# Substitutions in a nanobody against a Thermoproteota retroviral aspartyl protease

The binder, a nanobody, covers a largely hydrophobic patch of loops and strands on a retroviral aspartyl protease from Thermoproteota, along with a neighboring helix bearing basic side chains. All structures and binding effects described here are inferred by computation, not observed.

Target: MTLVRARVEIHGTKKQVTATALVGTGATLTLIDREVADEIGVKYTGRKIKLVVADGHELPSELAIVDKVVIEGEELPQAHIAVTEFPQKLRQRLETLQLCTWCIIGATTLETLELTPNPKTGKLEKTQALLL

Starting nanobody: EVQLVESGGGLVQPGGSLRLSCAASGRTSSIDVLGWFRQAPGQEREFVALIYLILDFTDYSDSAKGRFTISRDNAKNTVYLQMNSLKPEDTGVYFCAAAEGLFVPPKYWGQGTQVTVSS

Folding the sequences together gives this model.
């Protein structure tokens, strides 16, 4: 089984960033580190989100909107994301795996873009939609 | 539904060792994190050790570092906690726990296994 990773572009109000990111392992919203979110400029909604890491610690987080998320060429304008502070141990592990340390692609972003992770290939695949 | 069953608890002298096992069954493909929490009488449940399955790394509480080792056997869907140099402060009920993501609390819990460290 291979980690699922994908190319992501995050377009903020000030600038954009591009990297190869871990595809969400249970994260509902796409997560962006606070330092990068502030650097690129995001629209904070004022809605707080409580993220809890598996060891039980809470990470204060806030719902925000970025101008656009692009994943493997699929564009999602005005995307909802969660801004949080990534734990240092997670950042170190992501860096060792040559993955970006500031973004994890979440399930709702993938579902909206009709993308499905494939753990056998480590890549995203287009979900076949049923048109009834 | 994921079911977690712990085993391996018992009574041991200070300085001794125990190996706990946690067998996971059911729809385990959704589990991203497995590990151990413990609860002493009158205290809140606390983190001991976690293994992040997809990221393939481990994390330990300060009290566990250097004495405890978490490991897994993917073929058997089993996680182990090797506890060495046990102290009376390690006494408590040890729970296996599983989370369906990196930033979510554990969703599934075992029934617990008692570890008692005393002379």

Numbering is sequential along each chain, with no antibody scheme applied. Initially, CDR3 meets target T25 and V52–A54, CDR2 reaches target L3, K89 and R93, and framework F37 and F47 rest on target D55. Each candidate is built on and compared with the baseline, the best design so far.

## F103M

F103M in CDR3 is predicted to be deleterious. Binder F103 fills a pocket of target L31, L51, V53, L59, P87, L90 and I104, whereas methionine reaches only L31 and V53. Lost hydrophobic packing probably explains the cost in this background.

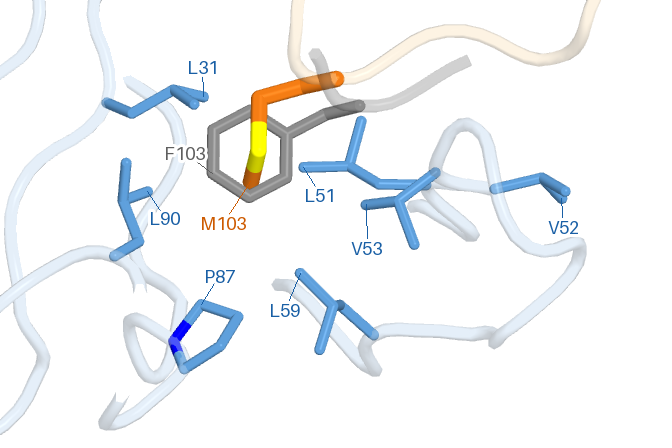
F103M near target L31, V53 and L90, with the old side chain gray, the new one orange and target residues blue. In every panel, a dashed line is a polar contact in that particular model; a bond that most other predictions lack is treated as absent in the text.

## F57L and F103Y

F57L in CDR2 with F103Y is predicted to be strongly deleterious, yielding no reliable complex. Leucine removes the ring lying against target R93, and tyrosine brings a hydroxyl to a nonpolar pocket. Either could be responsible.

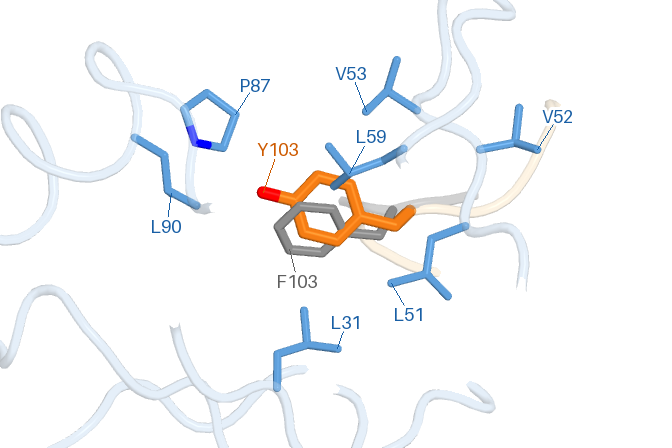
F103Y near target L31, V53, L59 and L90.

## I54L

I54L in CDR2 is predicted to be neutral. Leucine keeps isoleucine's contact with target L3 and adds M1, suggesting that either aliphatic shape suits this spot. The baseline stands.

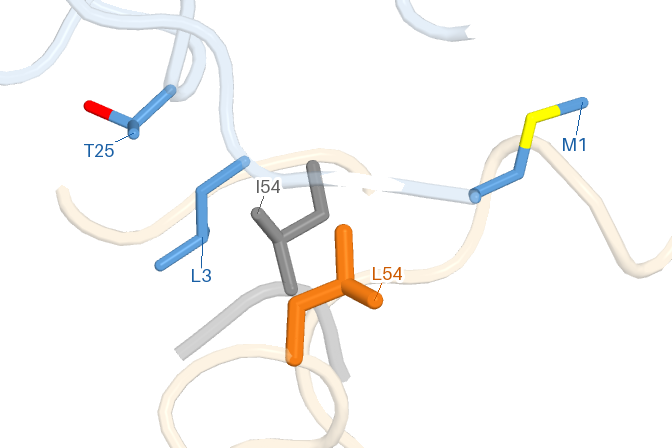
I54L near target M1, L3 and T25.

## F57W

F57W outperforms the baseline in silico and is adopted. Phenylalanine touches only target R93, while tryptophan also covers K89 and L90. The broader ring plausibly suits leucine and the long aliphatic stems of these basic residues. Binder L102 also gains a backbone hydrogen bond with target A54.

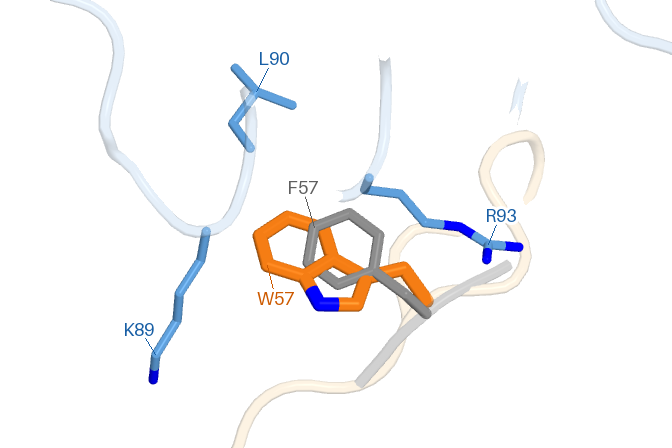
F57W beside target K89, L90 and R93.

## F103M and V104T

F103M with V104T is predicted to bind more tightly, and both are carried forward. Binder M103 gives up target L59 and L90 but adds packing on T25 and A27 and a backbone hydrogen bond with T25. At binder position 104, the backbone bond moves from target V52 to A54, and threonine rests on G26.

F103M alone underperformed in the starting design, so its effect may depend on T104, W57 or both.

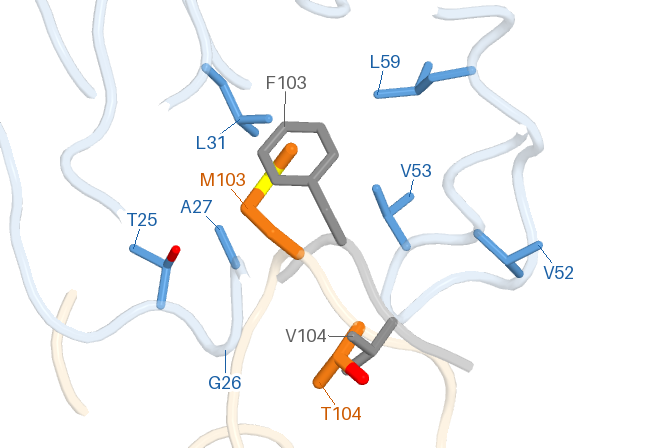
F103M and V104T near target T25, G26, A27 and V53.

## V33E

V33E in CDR1 scores far below the baseline, and no dependable pose emerges. Valine packs on target A54. Glutamate would put a charge on that nonpolar contact, next to acidic target D55, which is probably unfavorable.

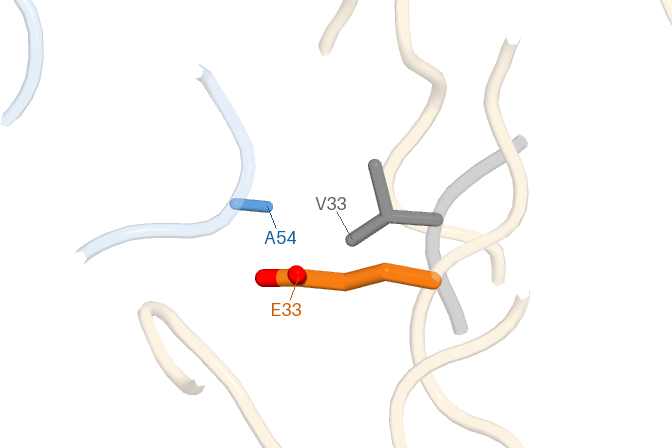
V33E beside target A54.

## D56G and L102A

D56G in CDR2 with L102A in CDR3 is predicted to be beneficial, giving a new baseline. Glycine loses D56's backbone hydrogen bond with target R93. Alanine sheds leucine's packing on target T25 and L90 but preserves the backbone bonds with T25 and A54.

Elsewhere, binder I54 gains target M1 and T2, W57 trades target K89 for L97, and L55 releases target R93 and L97. Smaller residues may let the loops settle differently, but neither substitution can be credited alone.

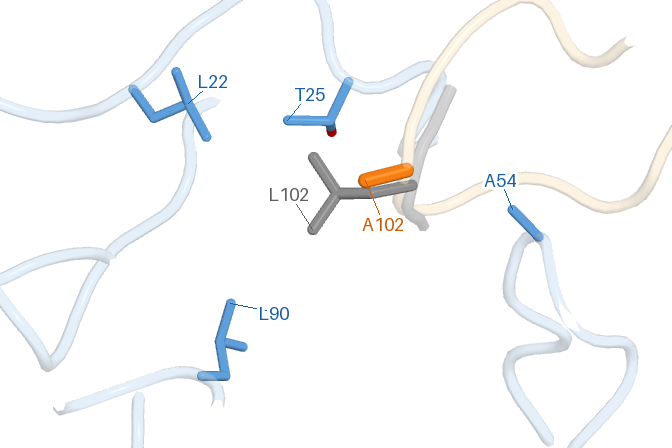
L102A near target T25, A54 and L90.

## T104I and P105Y

T104I with P105Y in CDR3 is predicted to be strongly deleterious. Binder T104 meets target G26 and A54, and P105 packs on target V52, but the candidate has no credible placement. Added bulk or the loss of proline's rigidity may disturb the loop.

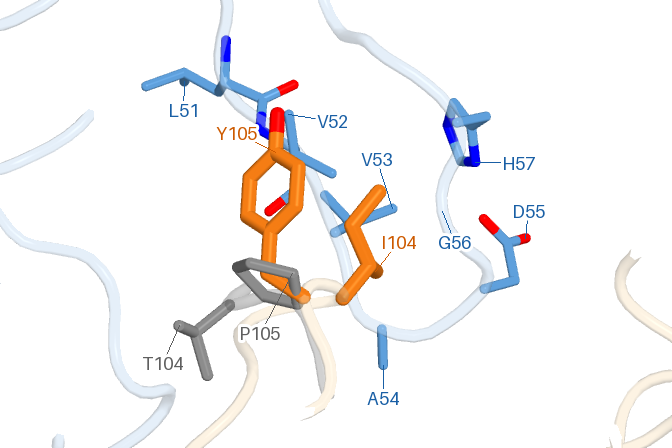
T104I and P105Y overlaid on the baseline pose, near target V52, V53 and A54.

## I54E and M103N

I54E with M103N underperforms by a wide margin in silico, with no well-defined complex. Binder I54 lies against target M1–L3, and M103 against target T25, A27, V53 and I104. Both largely hydrophobic contacts receive polar groups that are probably costly to bury.

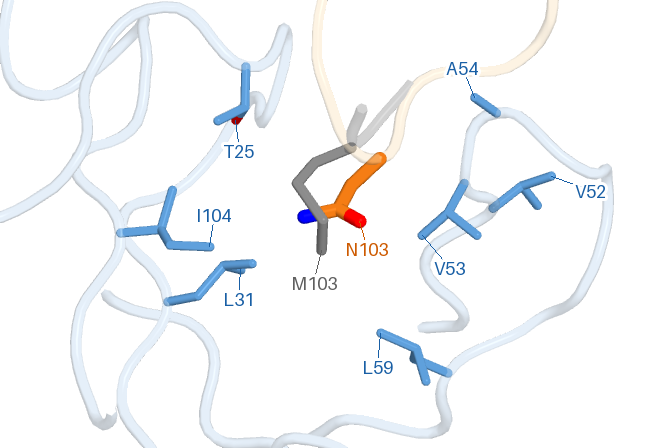
M103N overlaid on the baseline pose, near target T25, V53 and I104.

## L55M and P106D

L55M in CDR2 with P106D in CDR3 scores far below the baseline and cannot be placed reliably. Binder L55 packs on target L22, and P106 on target A54. Methionine is the milder change, while aspartate frees the backbone and adds charge near target D55, but their effects are not separated.

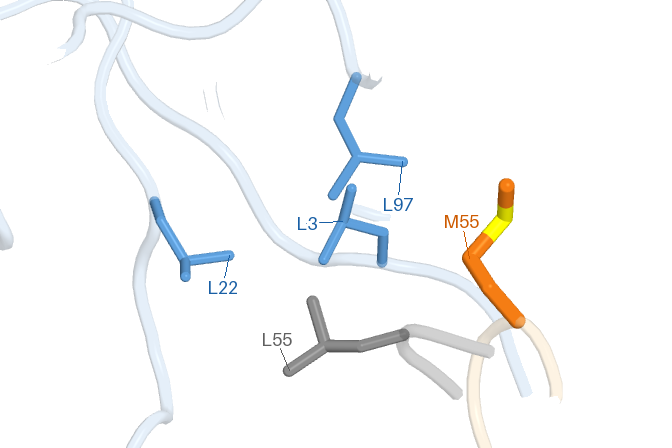
L55M overlaid on the baseline pose, near target L3, L22 and L97.

## L55I and D59R

L55I with D59R in CDR2 is predicted to bind far more weakly, again without a trustworthy pose. Binder D59 forms salt bridges with target K89 and R93, despite lying near target D55. Arginine would likely turn that attraction into repulsion, though isoleucine may also fit target L22 poorly.

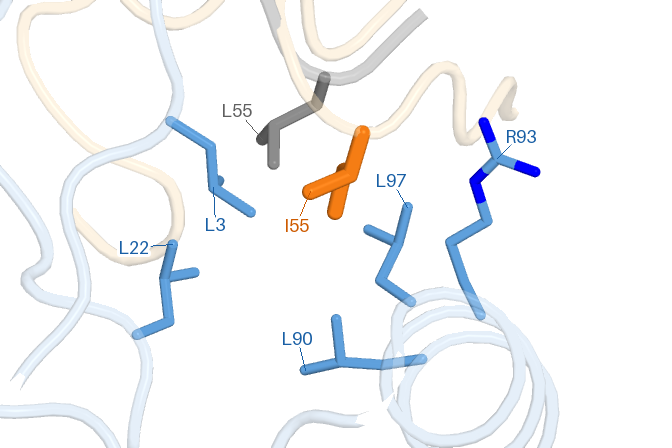
L55I near target L22, R93 and L97.

## W57F and T104V

Reverting W57F and T104V together is predicted to be strongly deleterious, and the pose shifts. Phenylalanine retains target R93 and picks up K89 but loses L90 and L97. Binder I54 also loses target T2, L55 loses target L22, and T58 loses its backbone bond with target R93. Valine keeps threonine's contacts, so these do not reveal its share of the decline.

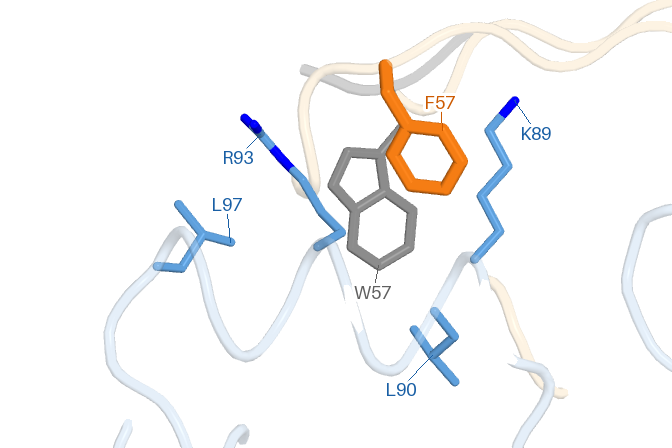
W57F beside target K89, L90, R93 and L97.

## G101D

G101D in CDR3 scores far below the baseline. Glycine only grazes target T25, G26 and A54, whereas aspartate packs on G24 and hydrogen-bonds to the T25 and G26 backbone. However, binder A102 loses its backbone bond with target T25, and packing on target L22 and L90 is lost. The new side chain appears to displace more valuable interactions.

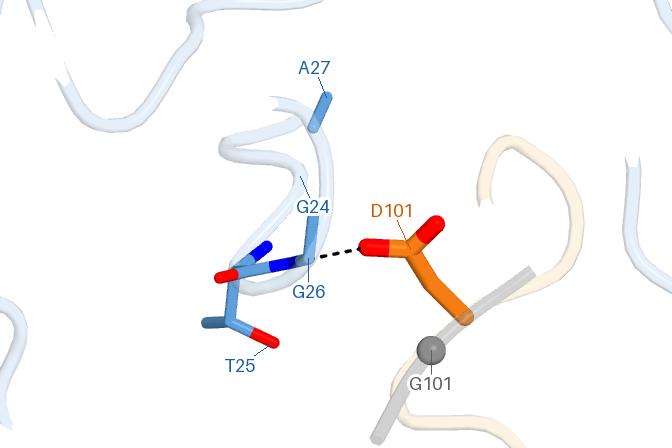
G101D against target G24, T25 and G26.

## W57F and M103F

W57F with M103F underperforms the baseline in silico. Binder F103 keeps methionine's contacts and adds target L31, L59 and L90, but F57 touches only target R93, and binder D59 loses its salt bridge there. Fuller packing in the pocket apparently does not offset the losses along the helix.

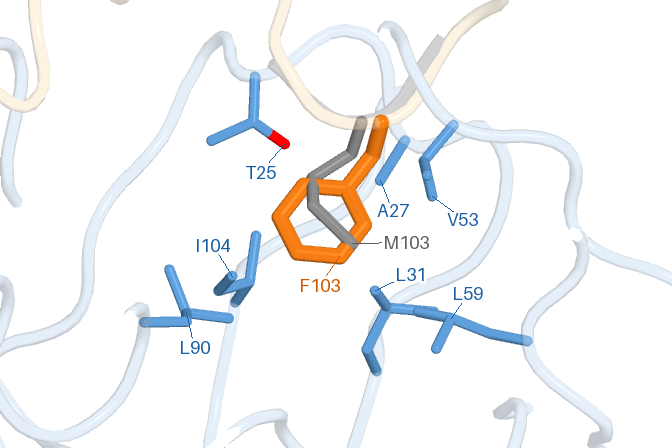
M103F among target L31, V53, L59 and L90.

## L50W and T104I

L50W in CDR2 with T104I is predicted to be strongly deleterious, leaving the complex unresolved. Tryptophan may crowd target A54 and D55, where leucine packs, and isoleucine may be too large beside target G26. Both T104I candidates fare badly, but each carries another substitution.

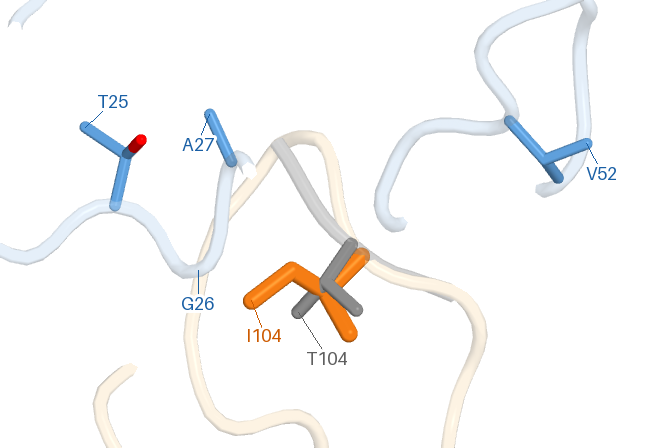
T104I overlaid on the baseline pose, near target T25, G26 and V52.

## G101Y

G101Y is predicted to bind much more weakly. Tyrosine packs on target G24 and G26, where glycine had little contact, but binder I54 loses target M1 and T2. As with aspartate, binder A102 loses its backbone bond with target T25, suggesting there is little room for a side chain at position 101.

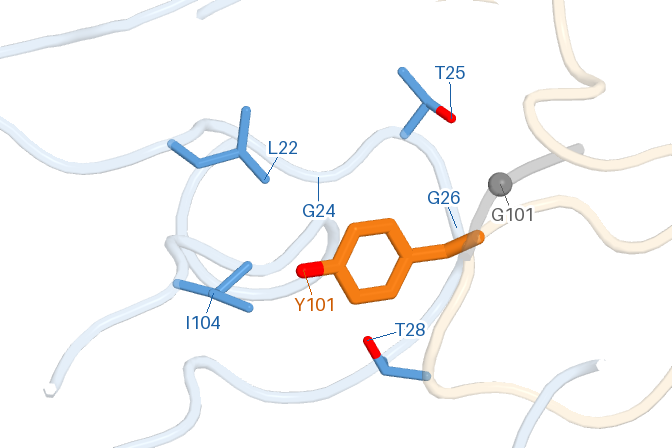
G101Y near target G24, T25 and G26.

## The resulting design

The best design carries D56G, F57W, L102A, F103M and V104T. It far outperforms the starting nanobody in silico, and its interface is predicted with confidence.

Final sequence: EVQLVESGGGLVQPGGSLRLSCAASGRTSSIDVLGWFRQAPGQEREFVALIYLILGWTDYSDSAKGRFTISRDNAKNTVYLQMNSLKPEDTGVYFCAAAEGAMTPPKYWGQGTQVTVSS

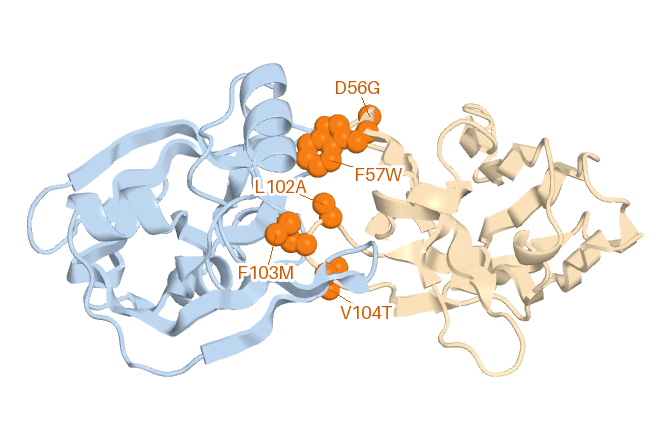
The final complex, with the target pale blue, the binder pale orange and side chains that differ from the start as orange spheres.

## What the target wants from a binder

The predictions favor a compact CDR3 whose backbone at positions 102–104 hydrogen-bonds with target T25 and A54. The preferred loop has glycine at 101, alanine at 102, a hydrophobic side chain at 103 and threonine at 104, with prolines at 105 and 106 against target V52 and A54. Whether methionine or phenylalanine better suits 103 appears to depend on context.

In CDR2, they favor tryptophan at 57 across target L90, R93 and L97, and retain aspartate at 59 facing target K89 and R93. Glycine at 56 is supported only together with A102. Aliphatic residues at binder 54 and 55 cover the target's N-terminus and L22, while binder V33, F37, F47 and L50 enclose target A54 and D55.

The clearest changes to avoid are glutamate at binder 33 and charged or bulky side chains at 101, even ones that add contacts. Paired substitutions also argue, less conclusively, against polar groups at 54 and 103, extra bulk at 50 and 104, charge reversal at 59, and replacing L55 or either proline.